Side-chain swaps in a minibinder against FliW

The target was FliW, a bacterial flagellar assembly factor. Its site was a stretch of short helices and loops where hydrophobic side chains lay among acidic and polar ones.

Target sequence: MWHQTCRKEPSTEVERRMKIRTRQFGEIEFDEDKVIHFPKGIIGFEDCRRFLVVHDEDYEPFRWLIAVDRQEIGFPVLNPFLAVEDYAQELPNSLVERLFAADELMDLFCVVTLKGEGGRVTINLKSPIVIDYQQKQGEQMVLPSESLPISHPIS

Starting binder, a helical miniprotein of 63 residues: MSEELLERFIDFFEEEFSRGTDARETFSAFRRILAENPDEFDDDDVSELIKAFVRVYVRHLRR

Co-folded model of the target and the binder:
């Protein structure tokens, strides 16, 4: 439960602050409106439906998705364009148009595995994650190409 | 579409990114050109240009 102890008598509105303890970053505090809702969850974590996107300069260019309700669950994600130059060829044109539309606020990520087979860092190019920060909605999609790898090396 | 026209768009994208223009601003300008010339670009042309835009963007992002 977030900062209920800091609630004031409302005259117009009350900002709700949340605090979670993450494995990766210790304790972090954030506004409830930063929570991204994944109605279908993420593959392997379908019961986790509320996530934070967390940034740490020490882990650039990665971001972290942290499950708000199961704070031990968090994984790094990366913009797949940084891993594969022609990745846009695998995306629907409508998605690319939204990613670069001036009136949209969206990110495209792929899940990274830091301790993959053989200790390699890999990225799942088959199942990217789209986040719409205006609607506060996220979705993991499965791309149709059979040649897209689930464990593409990036190191 | 002709390779000359494609190269002109690629040069435009490269010039804007080298100048530091925001990617969404550059994309918006590209979309306006398409909207102002609806009979000159079919769906395959648009798809090719979108992919070219991202390729140039990613090249500069990785630099």
């Amino acid at each position: 439960m977030w900062h209920q102890t800091c609630r004031k008598e409302p005259s117009t509105e009350v900002e709700r602050r949340m605090k979670i303890r993450t494995r990766q970053f210790g304790e972090i505090e954030f506004d409830e409106d930063k929570v991204i809702h994944f109605p279908k969850g993420i593959i392997g974590f379908e019961d986790c439906r509320r996530f934070l996107v967390v940034h740490d300069e020490d882990y650039e260019p990665f971001r972290w998705l942290i499950a708000v309700d199961r704070q031990e669950i968090g994984f790094p994600v990366l913009n797949p364009f940084l891993a594969v130059e022609d990745y846009a060829q695998e995306l629907p044109n409508s998605l690319v148009e939204r990613l670069f539309a001036a009136d949209e606020l969206m990110d495209l990520f792929c899940v990274v595995t830091l301790k993959g087979e053989g200790g390699r860092v890999t990225i799942n190019l088959k199942s990217p994650i789209v986040i719409d920060y205006q609607q506060k909605q996220g979705e993991q999609m499965v791309l149709p190409s059979e040649s897209l790898p689930i464990s593409h090396p990036i190191s | 579409m002709s390779e000359e026209l494609l190269e002109r768009f690629i040069d435009f994208f490269e010039e804007e990114f080298s100048r530091g223009t925001d990617a969404r601003e550059t994309f918006s300008a590209f979309r306006r050109i398409l909207a102002e010339n609806p009979d000159e670009f079919d769906d395959d042309d648009v798809s090719e240009l979108i992919k070219a835009f991202v390729r140039v963007y990613v090249r500069h992002l990785r630099r």

The binder's second helix lay against target Glu97 and Phe100 and the loop after them, while its third ran from Asn93 across to Phe81, Leu82 and Glu85. All structures and outcomes here were computed, and none was confirmed by experiment. Each swap was made in the working design, meaning the best binder so far.

The first variant carried R24K, in the second helix, where the arginine rested on target Phe100, Ala101 and Ala102. The swap improved predicted binding and was kept. Lysine held those contacts and added hydrogen bonds to the target backbone at Ala101 and Glu104, probably because the shorter side chain set its charge among the loop's carbonyls.

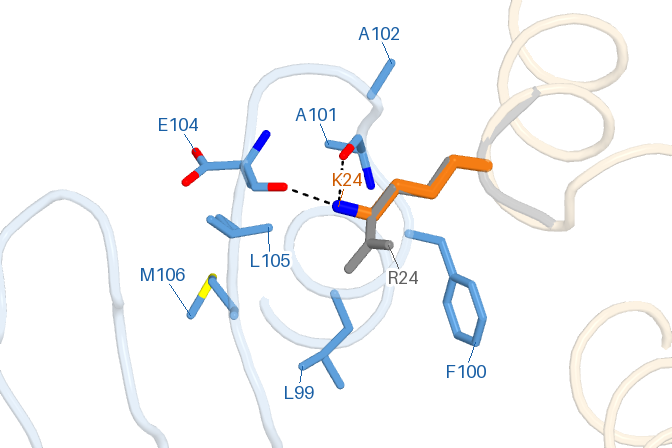
The R24K swap, with the old side chain gray, the new one orange and target residues, including Phe100, Ala101, Ala102 and Glu104, blue. Throughout, dashed lines are the polar contacts of just the one model drawn; the discussion ignores those that don't recur across predictions.

Y57F took the hydroxyl off a third-helix tyrosine that leaned on target Phe100. With it in place, the target was predicted to be engaged less well, so tyrosine stayed. The new ring still met Phe100, and the contacts did not explain the loss.

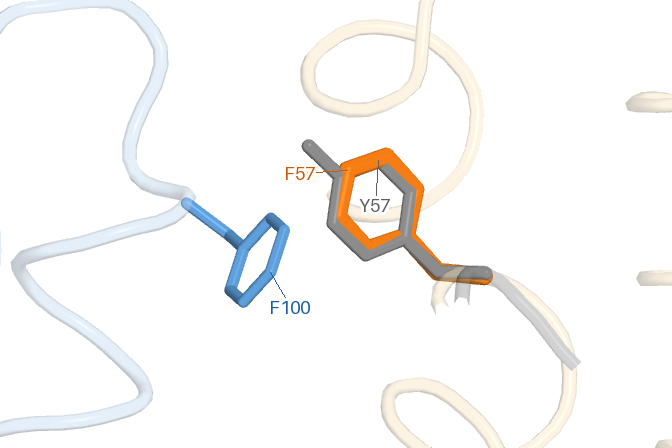
Y57F beside target Phe100.

R31Q replaced a second-helix arginine that formed a salt bridge with target Glu97. The computed affinity was conserved, and the swap was not adopted. Glutamine made no lasting contact with the target, which suggested that the bridge was dispensable in this design.

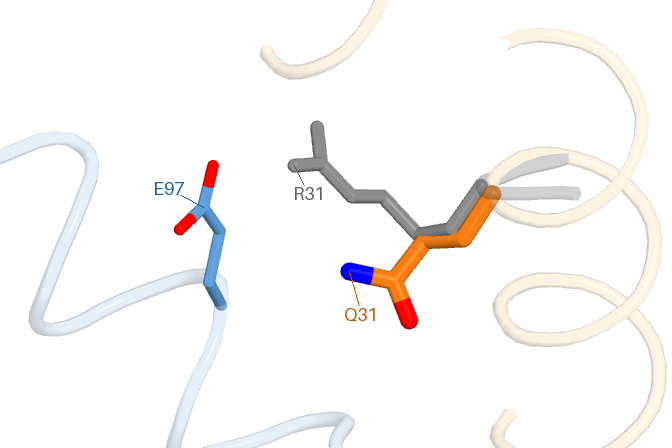
R31Q beside target Glu97.

F27L shrank a second-helix side chain lying against target Glu97 and Phe100. This variant was predicted to bind far worse and was dropped. It could not be placed on the target with confidence, so I could only infer that the ring supplied packing that leucine could not.

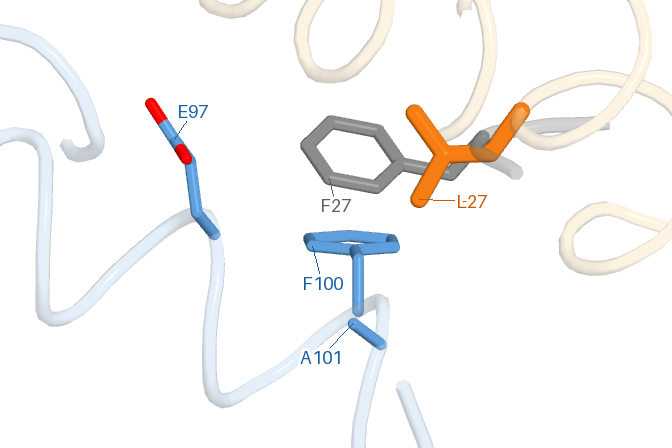
F27L with target Glu97, Phe100 and Ala101.

V58R changed a third-helix valine that touched target Phe81 and Glu85. What followed was a large impairment of modelled binding, and valine stayed. No reliable arrangement of the complex emerged. Despite the acid nearby, a long, charged side chain probably fitted poorly against Phe81.

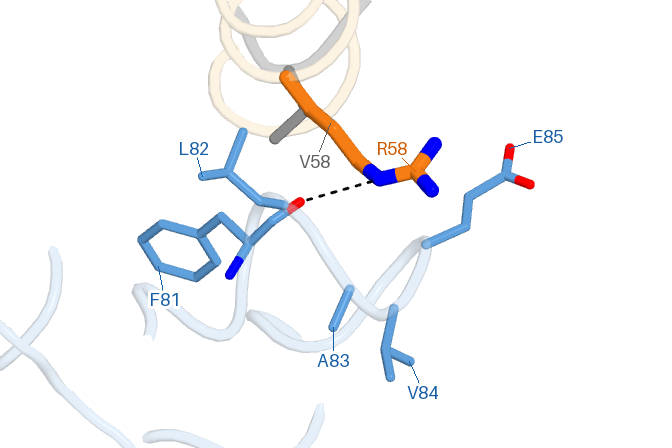
V58R with target Phe81, Leu82 and Glu85.

F53L removed a third-helix ring that sat against target Phe100. The upshot was much poorer predicted binding, with no trustworthy placement of the binder, and the swap was discarded. The ring may have been needed to cradle Phe100, to brace the binder's own helices, or both.

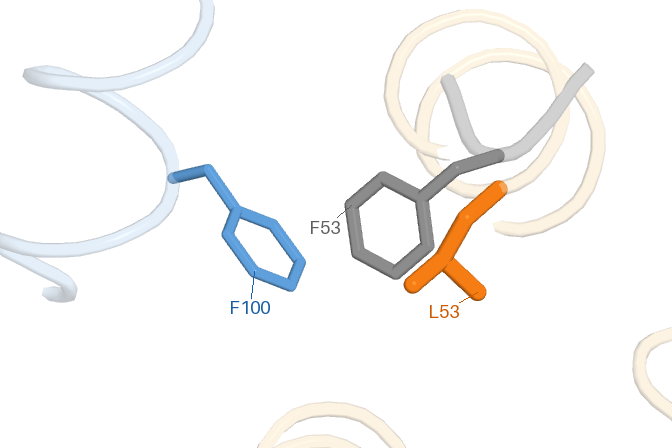
F53L beside target Phe100.

Next came I50Y, at a third-helix isoleucine lying across target Asn93, Val96 and Glu97. It greatly improved predicted binding and joined R24K in the working design. Tyrosine kept those neighbours and hydrogen-bonded to Glu97. Binder Phe27 gained packing on Val96, as did Arg31 on Glu97, while binder Ser47 lost its hydrogen bond to Asn93 and Val58 its contact with Glu85. A broad ring with a polar tip seemed to suit this partly greasy, partly polar patch.

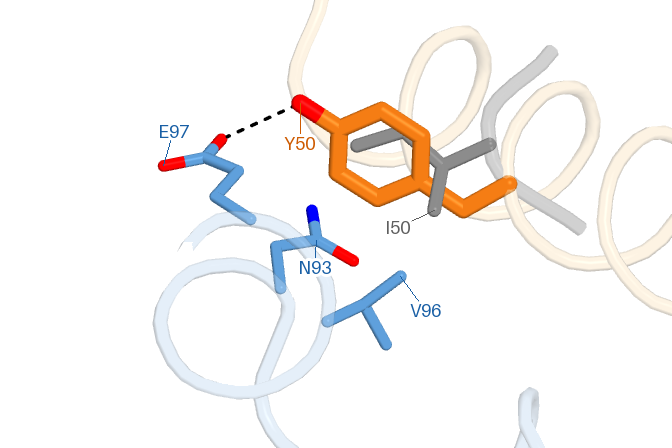
I50Y with target Asn93, Val96 and Glu97.

F27L was tried in this new background, where the phenylalanine touched target Val96, Glu97 and Phe100. With leucine in place, modelled engagement was far worse, and Phe27 stayed. The complex was again too uncertain to read, and Tyr50 apparently could not make up for the missing ring.

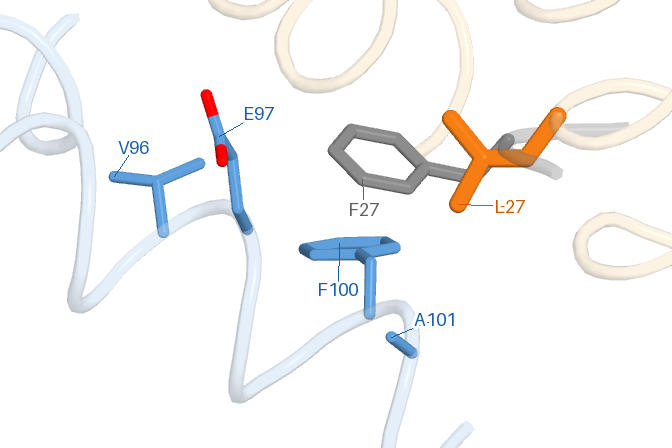
F27L with target Val96, Glu97 and Phe100.

R31A cut back the arginine that now both lay against target Glu97 and paired with its charge. The expected affinity was compromised, so arginine was retained. Alanine had no stable contact with the target. The contrast with R31Q might have reflected the arginine's added packing, or a difference between alanine and glutamine.

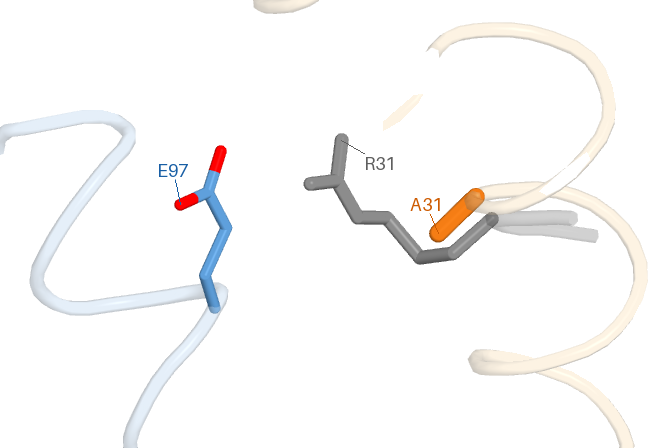
R31A beside target Glu97.

R62Y, near the end of the third helix, replaced an arginine hydrogen-bonded to the backbone of target Leu82. The variant was predicted to bind worse and was set aside. Tyrosine lay on Leu82 and bonded to the backbone of both Phe81 and Leu82. However, binder Val54 traded target Phe100 for Val96, and binder Arg55 lost its contact with Glu85 and its salt bridge to Asp86. Those losses plausibly outweighed the local gain.

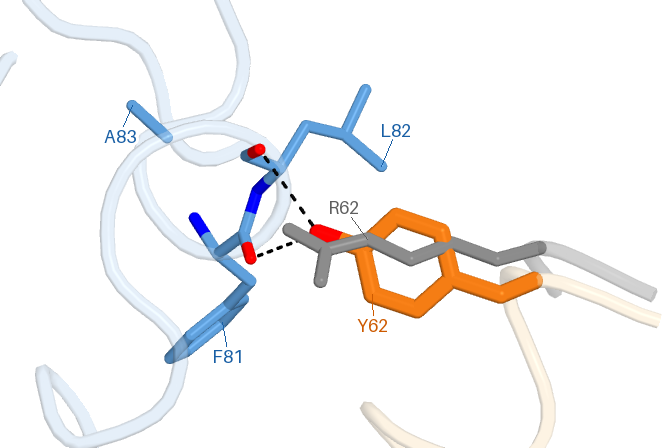
R62Y with target Phe81, Leu82 and Ala83.

K51T shortened a third-helix lysine that rested on target Asp86 and Gln89. The result was enhanced computed binding, and the swap was carried forward. Threonine kept both contacts and added a hydrogen bond to the backbone of Gln89. A short side chain has little freedom to lose on making such a bond, which may have helped.

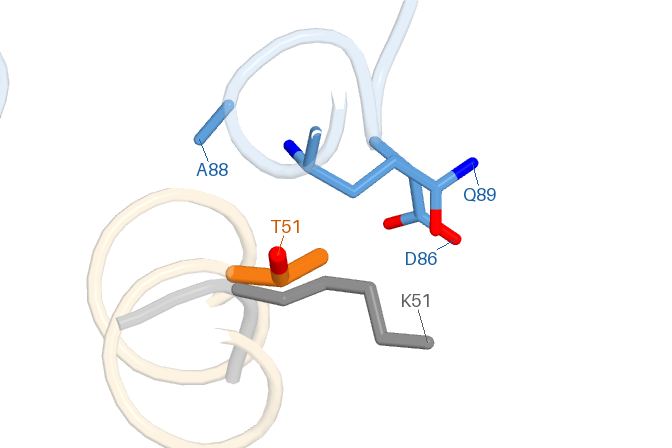
K51T with target Asp86, Ala88 and Gln89.

V46L enlarged a third-helix valine that only grazed target Asn93. On balance, predicted binding was unaffected, and valine stayed. Leucine likewise just brushed Asn93. Binder Ala23 gained contact with Phe100, while Phe27 lost target Val96 and Val58 lost target Leu82, shifts that may have been minor or offsetting.

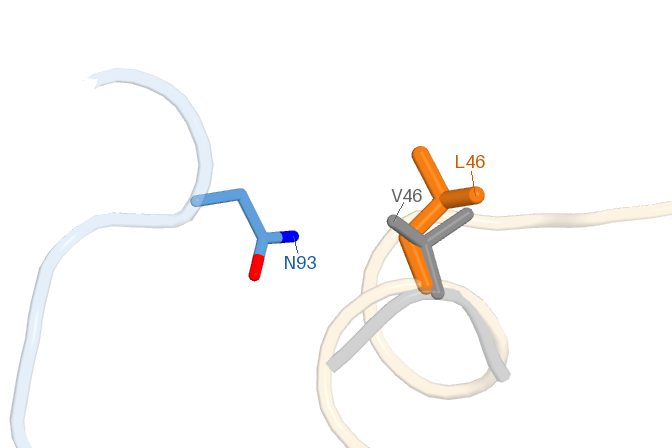
V46L beside target Asn93.

F27L was then made alongside Thr51, with the original ring still on target Val96, Glu97 and Phe100. It sharply worsened predicted binding and was rejected. This time the complex could be read: leucine touched Glu97, Phe100 and Ala101 but not Val96. Binder Lys24 also lost its packing on Phe100 and Ala102 and its hydrogen bond to Ala101, suggesting that the ring helped seat the second helix against the target loop.

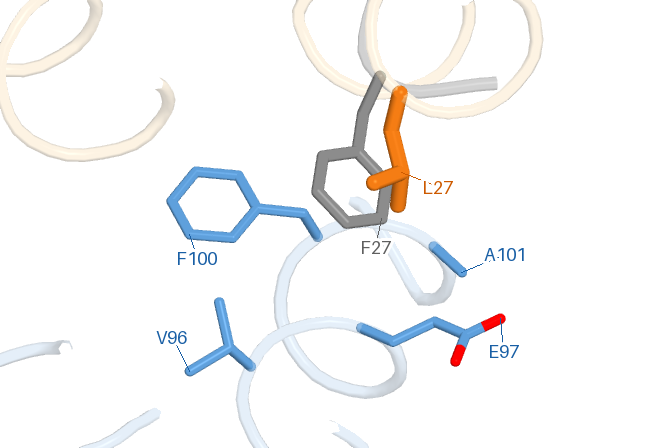
F27L with target Val96, Glu97, Phe100 and Ala101.

L61M altered a third-helix leucine that scarcely reached target Leu82. With methionine there, the target was predicted to be held about as well as before, and the working design stood. Methionine did settle against Leu82, but this contact was perhaps too peripheral to matter.

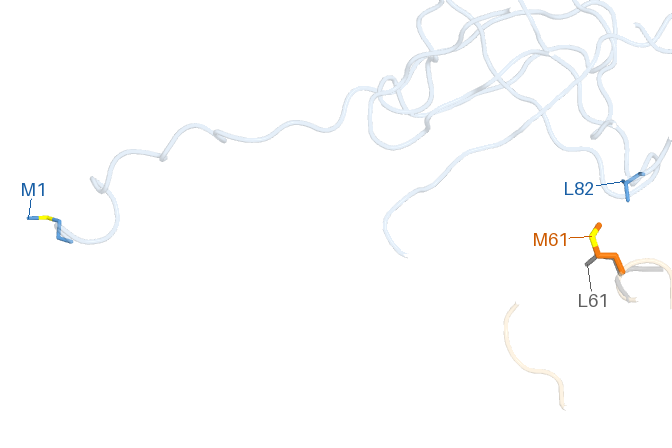
L61M with target Met1 and Leu82.

S47T added a methyl group to a third-helix serine in glancing contact with target Gln89 and Asn93. The modelled affinity was essentially conserved, so serine remained. Threonine lay against Gln89 and hydrogen-bonded to Asn93, though an exposed bond like this may only have replaced one to water.

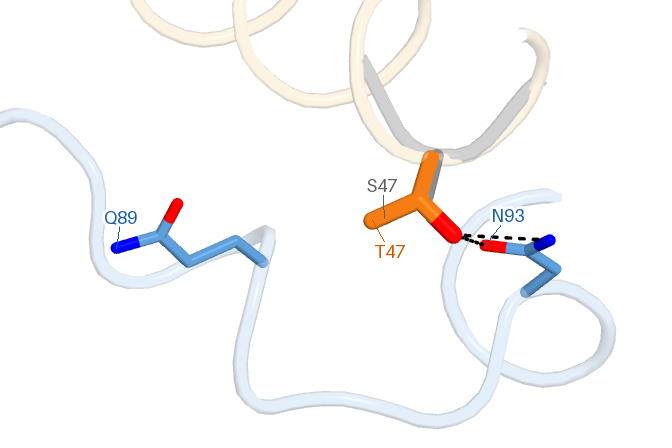
S47T with target Gln89 and Asn93.

Y50H exchanged the tyrosine that covered target Asn93, Val96 and Glu97 and hydrogen-bonded to Glu97. This variant was predicted to bind much the same, and tyrosine was kept. Histidine covered the same residues and bonded to Asn93 instead, so a ring with a polar group seemed to serve with either partner.

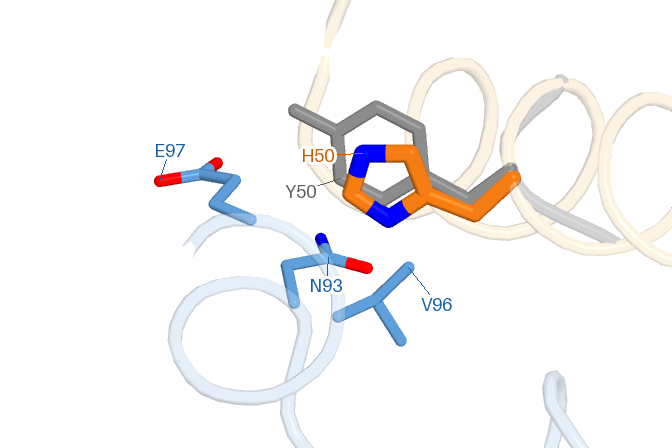
Y50H with target Asn93, Val96 and Glu97.

F27R put a charge where the binder's ring met target Val96, Glu97 and Phe100. Severe impairment of computed binding followed, and the swap was dropped. There was no dependable model of the complex, but any attraction to Glu97 presumably failed to repay the lost aromatic packing.

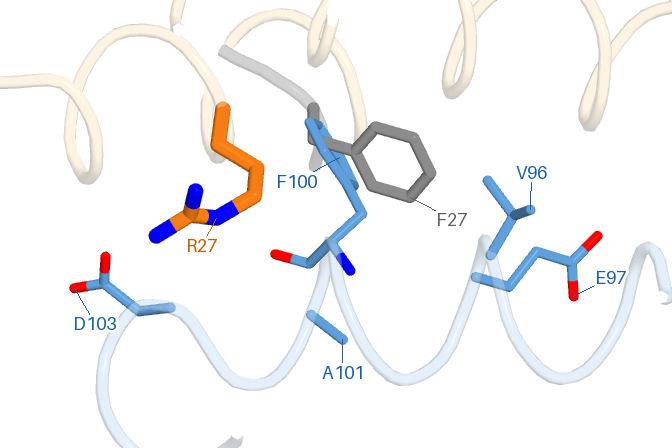
F27R with target Val96, Glu97, Phe100 and Asp103.

R31A was repeated with Thr51 present, the arginine still lying on target Glu97 and bridging to it. Overall, predicted binding was about unchanged, and arginine stayed. Alanine again made no persistent contact. The contacts did not explain the difference from the earlier attempt, although a firmer hold elsewhere might have made the bridge less important.

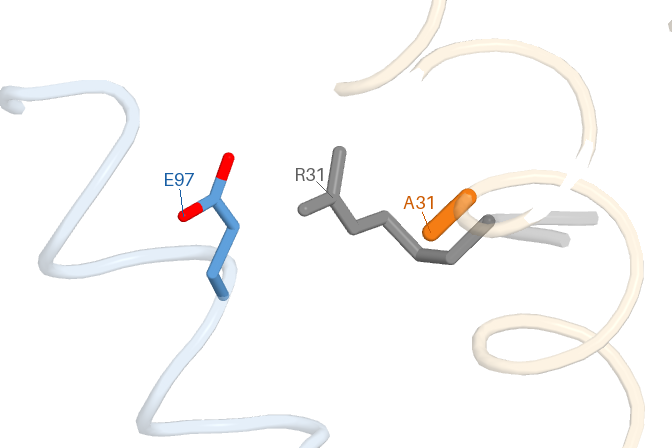
R31A beside target Glu97.

R62E reversed the charge of the arginine bonded to the backbone of target Leu82. It left expected binding about where it was and was not taken up. Glutamate found no stable partner, and binder Val58 lost contact with Leu82. The arginine's bond therefore looked dispensable, which fitted the idea that tyrosine had done its harm by disturbing other contacts.

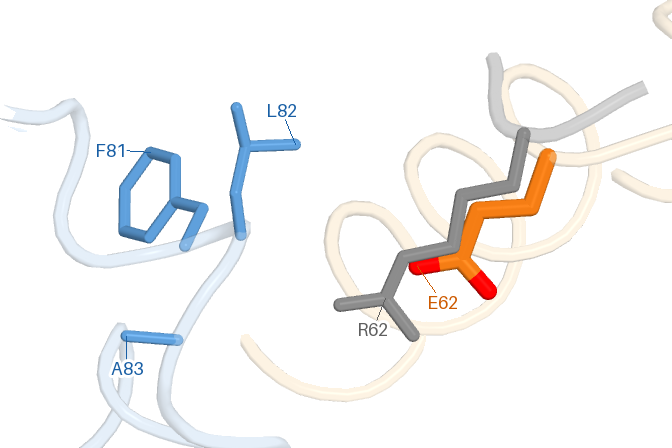
R62E with target Phe81, Leu82 and Ala83.

The best design overall carried R24K, I50Y and K51T. It was predicted to bind far better than the starting binder, and its interface was modelled with confidence.

Final sequence: MSEELLERFIDFFEEEFSRGTDAKETFSAFRRILAENPDEFDDDDVSELYTAFVRVYVRHLRR

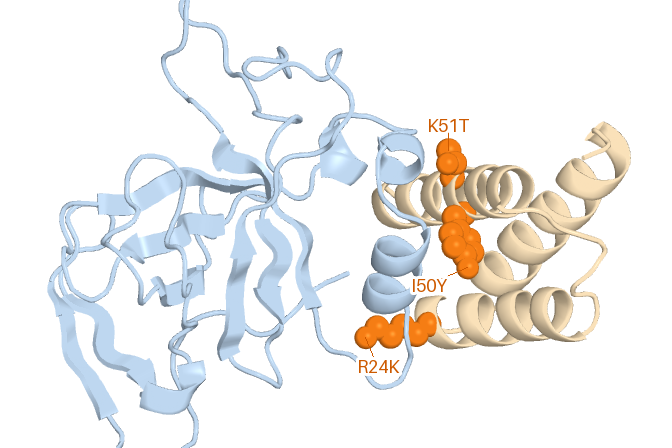
The final complex, with the target pale blue, the binder pale orange and the side chains that differ from the start as orange spheres.

Taken together, the predictions favored a binder that surrounded target Phe100 with aromatic rings: phenylalanine at binder positions 27 and 53, and tyrosine at 57. They also favored a hydrogen-bonding ring, tyrosine or histidine, at 50 over target Asn93, Val96 and Glu97. Two further gains came with bonds to the target backbone, from lysine at 24 to Ala101 and Glu104, and from threonine at 51 to Gln89. Against target Phe81, the small hydrophobic valine at 58 was much preferred to arginine.

Binder Arg31 mattered in only one setting, and the conservative swaps at 46, 47 and 61 bought nothing. Binder Val54, and the salt bridges from Arg55 and Arg59 to target Asp86 and Glu85, were part of the final interface but were never varied. The changes to avoid, by these predictions, were leucine at 27 or 53, arginine at 27 or 58, loss of the hydroxyl at 57, and tyrosine at 62, where extra local contacts came with losses elsewhere.